The target is small ubiquitin-related modifier (SUMO) from jawed vertebrates.

Target sequence: MNNTSQRFQISSTASRIDTYHEKQEGVKTENNDHINLKVAGQDGSVVQFKIKRHTPLSKLMKAYCERQGLTIRQIRFRFDGQPINETDTPAQLEMEDEDTIDVFQQQTGGLY

Starting nanobody, numbered sequentially like the target: EVQLVESGGGLVQAGGSLRLSCVASGIDLGDHINAWYRQPPGNERDWVATIFGDITSYADSVKGRFTVSRDNAKNTLYLQMNSLEPEDTATYYCWDVDDDIWGQGTLVTVSS

The structures and effects described here are unverified predictions from a structural model.

## Design 1

The first changes to the binder were I33→V + I55→F. I33, in CDR1, lay against target K62 and E66, while I55, in CDR2, nestled among target F49, I51, T55, K59 and L60. The predicted interaction suffered greatly. No reliable pose emerged, possibly because phenylalanine was too bulky for that site, though the changes could not be separated.

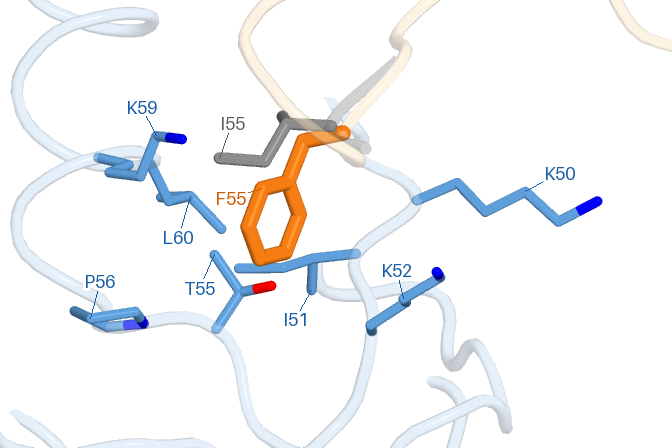
I55→F near target I51, T55 and L60, with the old side chain gray, the new one orange and target residues blue. In every panel, a dashed line is a polar contact in that particular model; the text counts only contacts that most of the models share.

## Design 2

The starting binder next received D28→S + I33→V + V97→T. D28 had no stable contact, I33 touched target K62 and E66, and V97, in CDR3, touched E66. This variant was predicted to bind far better and became the working design.

V33 kept those contacts and, along with binder F52, reached target A63. T97 stayed against E66, S28 remained uninvolved, and binder K63 lost its hydrogen bond to target Q48. The smaller valine may have let the target helix sit closer, but no single change could be credited.

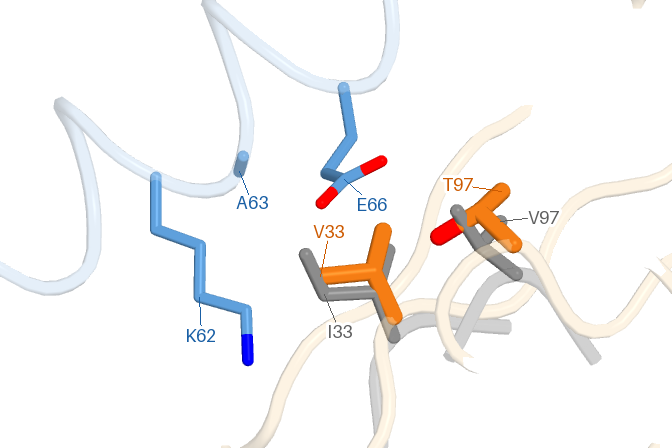
I33→V + V97→T beside target K62, A63 and E66.

## Design 3

D54→T replaced a CDR2 aspartate that rested on target K52 and T55, hydrogen-bonding to the K52 backbone and to T55. The result was a steep decline in predicted binding. With no dependable pose to inspect, the likely explanation was that a neutral, branched threonine could not reproduce the carboxylate's bonds.

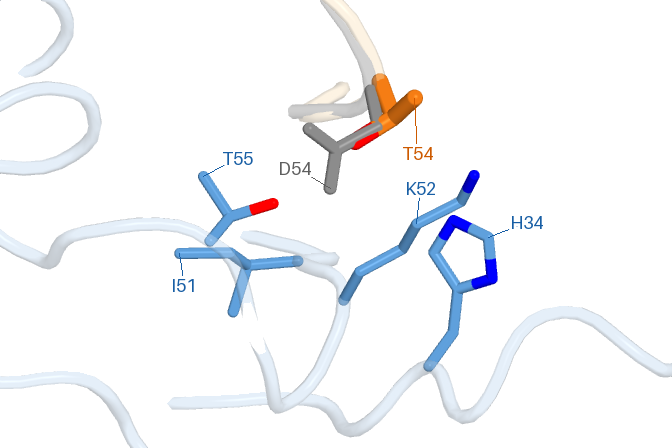
D54→T near target I51, K52 and T55.

## Design 4

F52→H + D54→N + T97→S altered the ring lying on target K59, K62 and A63, the aspartate bonded to target K52 and T55, and the threonine against target E66. The modelled interaction was greatly weakened, and the binder had no clear placement. Reduced nonpolar packing or the missing charge could have been responsible.

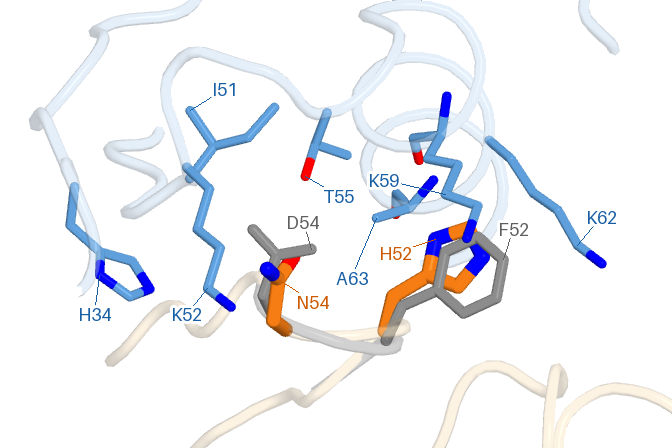
F52→H + D54→N near target K52, T55, K59 and K62.

## Design 5

D54→E lengthened the side chain bonded to target K52 and T55 while keeping its charge. With this change, predicted binding weakened sharply. No convincing complex formed. Since threonine had also fared poorly, the site probably required aspartate's particular reach and shape, and negative charge alone was insufficient.

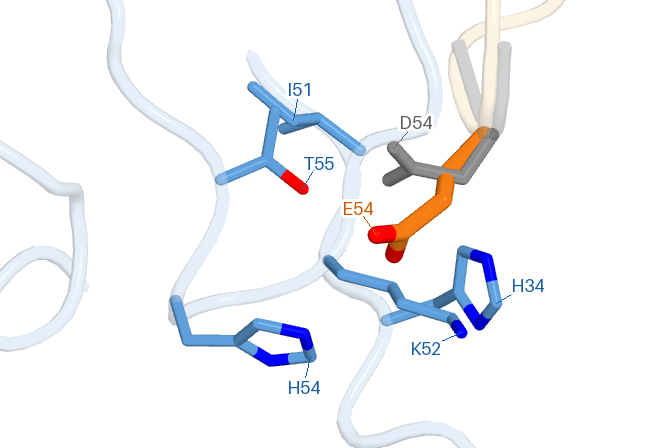
D54→E near target K52, H54 and T55.

## Design 6

In F52→H + Y58→N, the phenylalanine had covered target K59, K62 and A63, whereas the CDR2 tyrosine had only grazed target Q48. Following these changes, the binder was expected to bind more weakly.

H52 still lay on K59 and K62 and hydrogen-bonded to the K59 backbone, but lost A63. N58 still grazed Q48. Binder D31 gained a salt bridge to target K59, and binder I55 touched target T55. The new polar bonds perhaps failed to repay the lost nonpolar packing, although N58 may also have contributed.

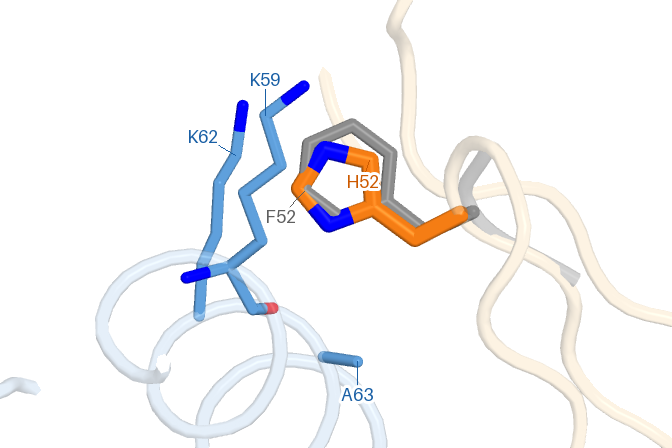
F52→H beside target K59, K62 and A63.

## Design 7

F52→T + D54→E + I55→Y changed much of CDR2: the ring on the target helix, the aspartate at target K52 and T55, and the isoleucine among target F49, I51, K59 and L60. The computed interaction suffered badly, leaving no trustworthy pose. D54→E had been harmful enough alone, so little could be learned about its companions.

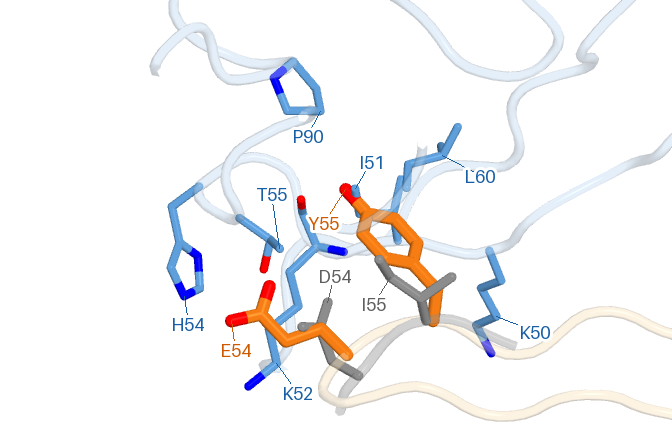
I55→Y + D54→E near target I51, K52, T55 and L60.

## Design 8

V33→I + F52→D affected two residues that shared target K62 and A63, with V33 also touching E66 and F52 touching K59. This variant was predicted to bind far worse and found no settled position. Although lysines carry positive tips, their stems are hydrocarbon, and aspartate probably covered them poorly. The restored isoleucine may have added to the cost.

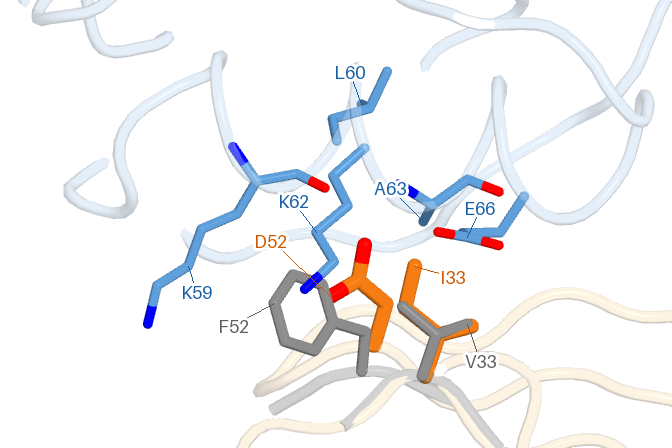
V33→I + F52→D near target K59, K62, A63 and E66.

## Design 9

Y58→F removed the hydroxyl from a ring that only brushed target Q48. This brought an improvement in predicted binding, and the variant became the working design. F58 brushed Q48 just as lightly, so the contacts did not explain the gain.

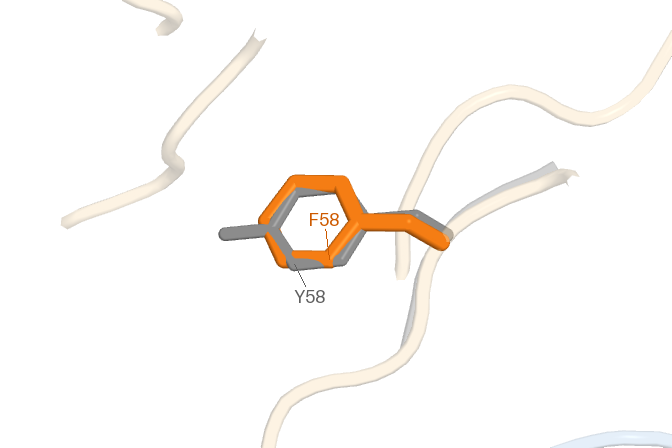
Y58→F, with no target residue close enough to be drawn.

## Design 10

I55→F + F58→Y enlarged the residue among target F49, I51, K59 and L60 and restored the tyrosine near target Q48. In this variant, the modelled interaction was severely weakened, with no reliable pose. Earlier designs had docked with Y58, which pointed to F55. Its rigid ring probably did not fit the isoleucine's site in this orientation.

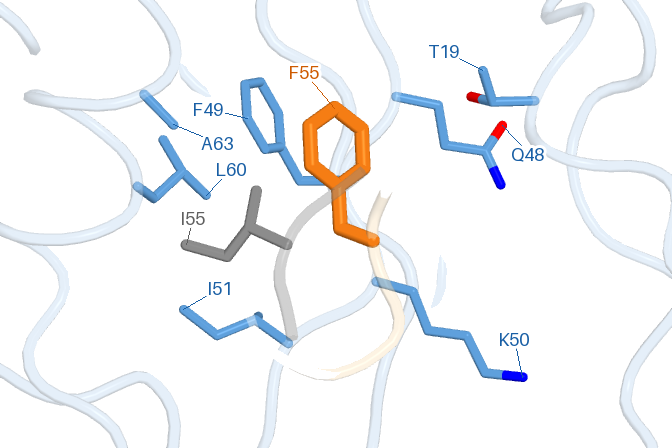
I55→F among target F49, I51, L60 and A63.

## Design 11

F52→T + I55→F + D99→T replaced the ring on target K59, K62 and A63, the isoleucine by target F49 and I51, and a CDR3 aspartate without lasting contact. Predicted binding weakened greatly, and no clear complex emerged. The extra bulk at binder position 55 was again suspect, and threonine offered less packing surface at position 52.

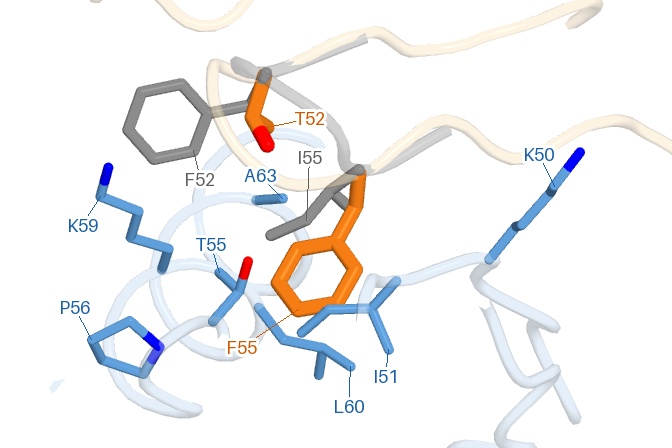
I55→F + F52→T near target I51, K59, L60 and A63.

## Design 12

D31→L + V33→A + S57→N came next. D31, in CDR1, skimmed target K62, and V33 lay against target K62, A63 and E66. S57, in CDR2, hydrogen-bonded to the backbone of target Q48 and rested on F49. Following these changes, the binder was expected to bind much more weakly. Its placement was uncertain. Alanine may have left a gap, or asparagine may have crowded the target strand.

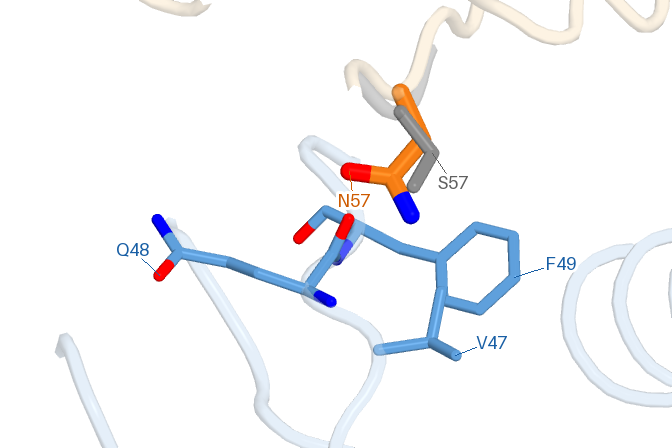
S57→N near target V47, Q48 and F49.

## Design 13

G53→D + I55→F + S57→D changed a CDR2 glycine with no stable contact, the isoleucine among target F49, I51, K59 and L60, and the serine at target Q48 and F49. Predicted binding was about the same, so the working design was retained.

The pose, however, shifted. D53 formed a salt bridge with target K59 and a hydrogen bond with T55, D57 paired with target R67, and F55 kept only target F49. Binder D31 and V33 gained contact with target K59, and binder Y37 bonded to target E66. In exchange, V33 left target E66, F52 left target K62, and D54 lost its bond to the target K52 backbone. The new polar contacts apparently offset these losses in an arrangement that could accommodate phenylalanine.

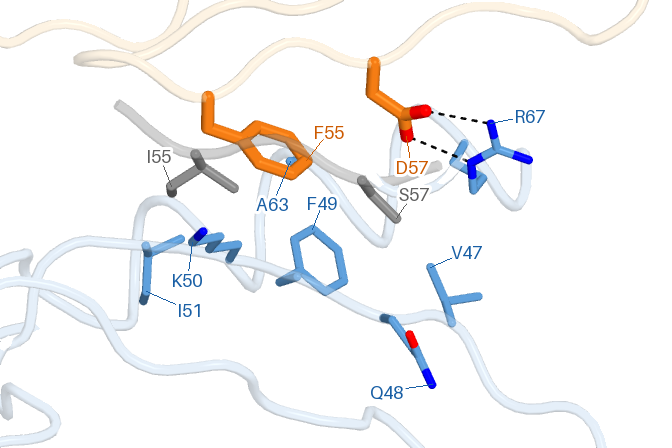
I55→F + S57→D near target Q48, F49, I51 and R67.

## Design 14

F52→W + T56→F + D98→Y involved the ring on the target helix, a CDR2 threonine whose backbone bonded to that of target K50, and a CDR3 aspartate paired with target K62. This variant was predicted to bind far worse and had no dependable pose. D98→Y necessarily removed the salt bridge, and the larger rings may have obstructed close approach.

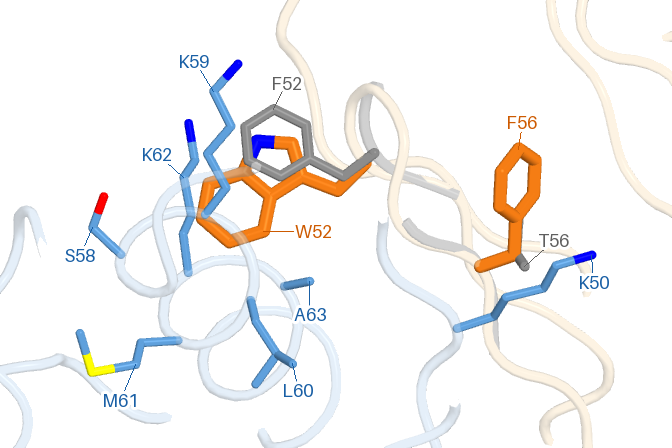
F52→W + T56→F near target K50, K59, K62 and A63.

## Design 15

V33→I + F52→L + T56→Q altered both residues against target K62 and A63, along with the threonine paired with the target K50 backbone. The result was a large decline in computed binding, without a convincing pose. Positions 33 and 52 remained nonpolar, so their shape may have mattered. Alternatively, glutamine may have supported the strand-like backbone less well than threonine.

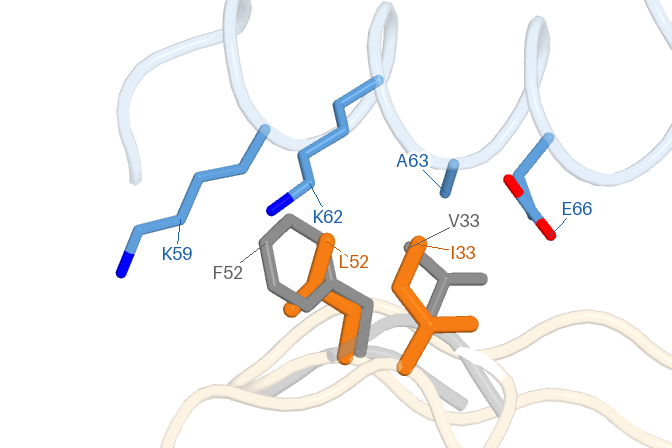
V33→I + F52→L beside target K59, K62, A63 and E66.

## Design 16

D54→N + T97→V + D98→G replaced the residues bonded to target K52 and T55, resting on target E66, and paired with target K62, respectively. The predicted interaction was greatly weakened, and no settled pose appeared. Valine had been compatible with the starting complex, making the loss of the two carboxylates the likelier cause.

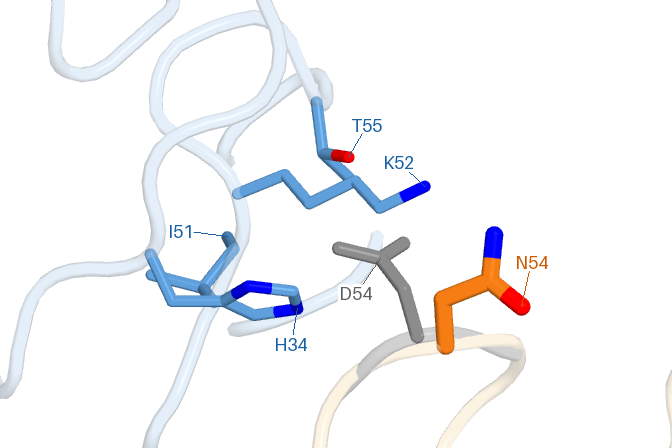
D54→N near target I51, K52 and T55.

## Design 17

G30→D + G53→D placed aspartates in CDR1 and CDR2, where neither glycine had held a stable target contact. With these changes, predicted binding improved, and the variant became the working design.

D53 formed a salt bridge with target K59, as it had in design 13, while D30 made no lasting contact. The bridge was the plausible source of the gain, since it added charge pairing without sacrificing a packing residue, but neither change was tested alone.

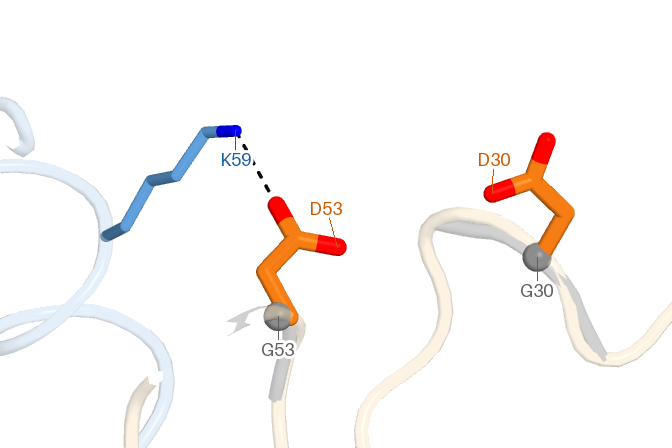
G53→D + G30→D with target K59.

## Design 18

D54→W + T56→D + F58→Y changed the aspartate at target K52 and T55, the threonine alongside target K50, and the ring near target Q48. Afterward, the binder was expected to bind far more weakly and could not be placed reliably. Tryptophan could not mimic aspartate's hydrogen bonds, a likely cause, though the other changes may have contributed.

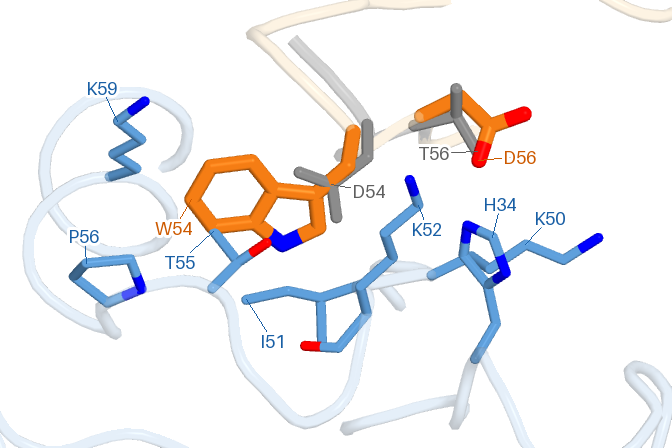
D54→W + T56→D near target K50, K52 and T55.

## Design 19

S57→D replaced the serine that bonded to the target Q48 backbone and rested on F49. The modelled interaction suffered heavily, and no trustworthy pose remained. Serine's hydroxyl can donate a hydrogen bond, whereas a carboxylate cannot and is costly to bury. D57 had reached target R67 in design 13, but with different companions and a shifted pose.

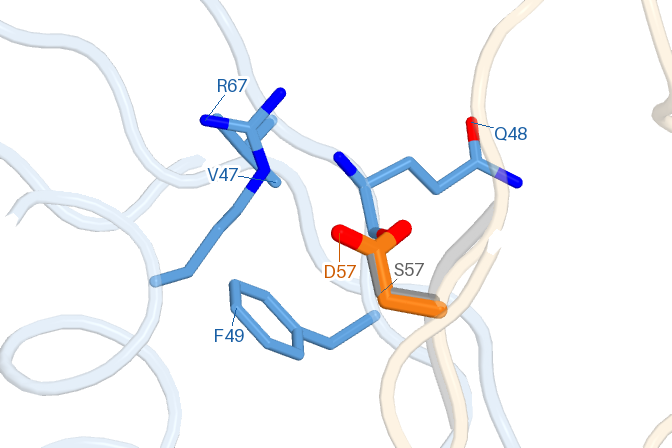
S57→D near target Q48, F49 and R67.

## What the target wants

The best binder overall was design 17, predicted to bind far better than the start. It carried D28→S + G30→D + I33→V + G53→D + Y58→F + V97→T.

Final sequence: EVQLVESGGGLVQAGGSLRLSCVASGISLDDHVNAWYRQPPGNERDWVATIFDDITSFADSVKGRFTVSRDNAKNTLYLQMNSLEPEDTATYYCWDTDDDIWGQGTLVTVSS

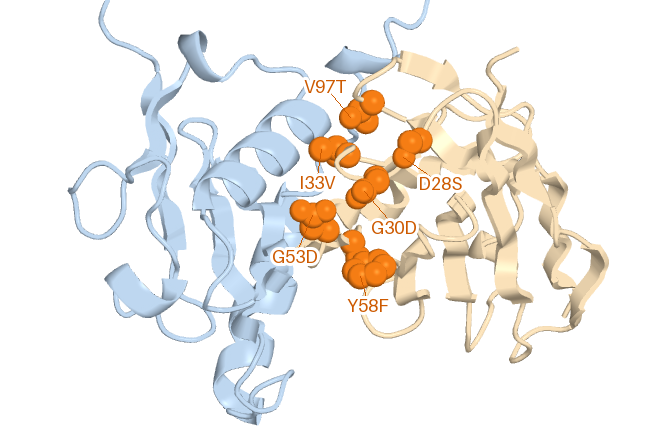
The final complex, with the target pale blue, the binder pale orange and side chains that differ from the start as orange spheres.

The predictions favored a closely fitted CDR2 spanning the target's strand and helix. Binder I55 supplied a branched nonpolar side chain against target F49, I51, K59 and L60. Beside it, D54 provided a short carboxylate for target K52 and T55, T56 paired backbones with target K50, and S57 offered a small hydroxyl-bearing residue at target Q48 and F49. Phenylalanine was preferred to tyrosine at binder position 58, for unclear reasons.

Along the target helix, the predictions favored nonpolar packing flanked by complementary charge. Binder V33 and F52 covered target K62 and A63, and framework W47 lay on target R67. Binder D53 and D98 paired with target K59 and K62, respectively, and T97 both touched and hydrogen-bonded to target E66 in the final complex.

The clearest changes to avoid were replacements of binder D54, even by glutamate, and aspartate at position 57 or an aromatic ring at position 55 in this pose. Every design that replaced F52 also lost predicted affinity, although always with other changes present. Added acidic residues were best placed where they could reach a target lysine while leaving the existing packing and hydrogen bonds intact.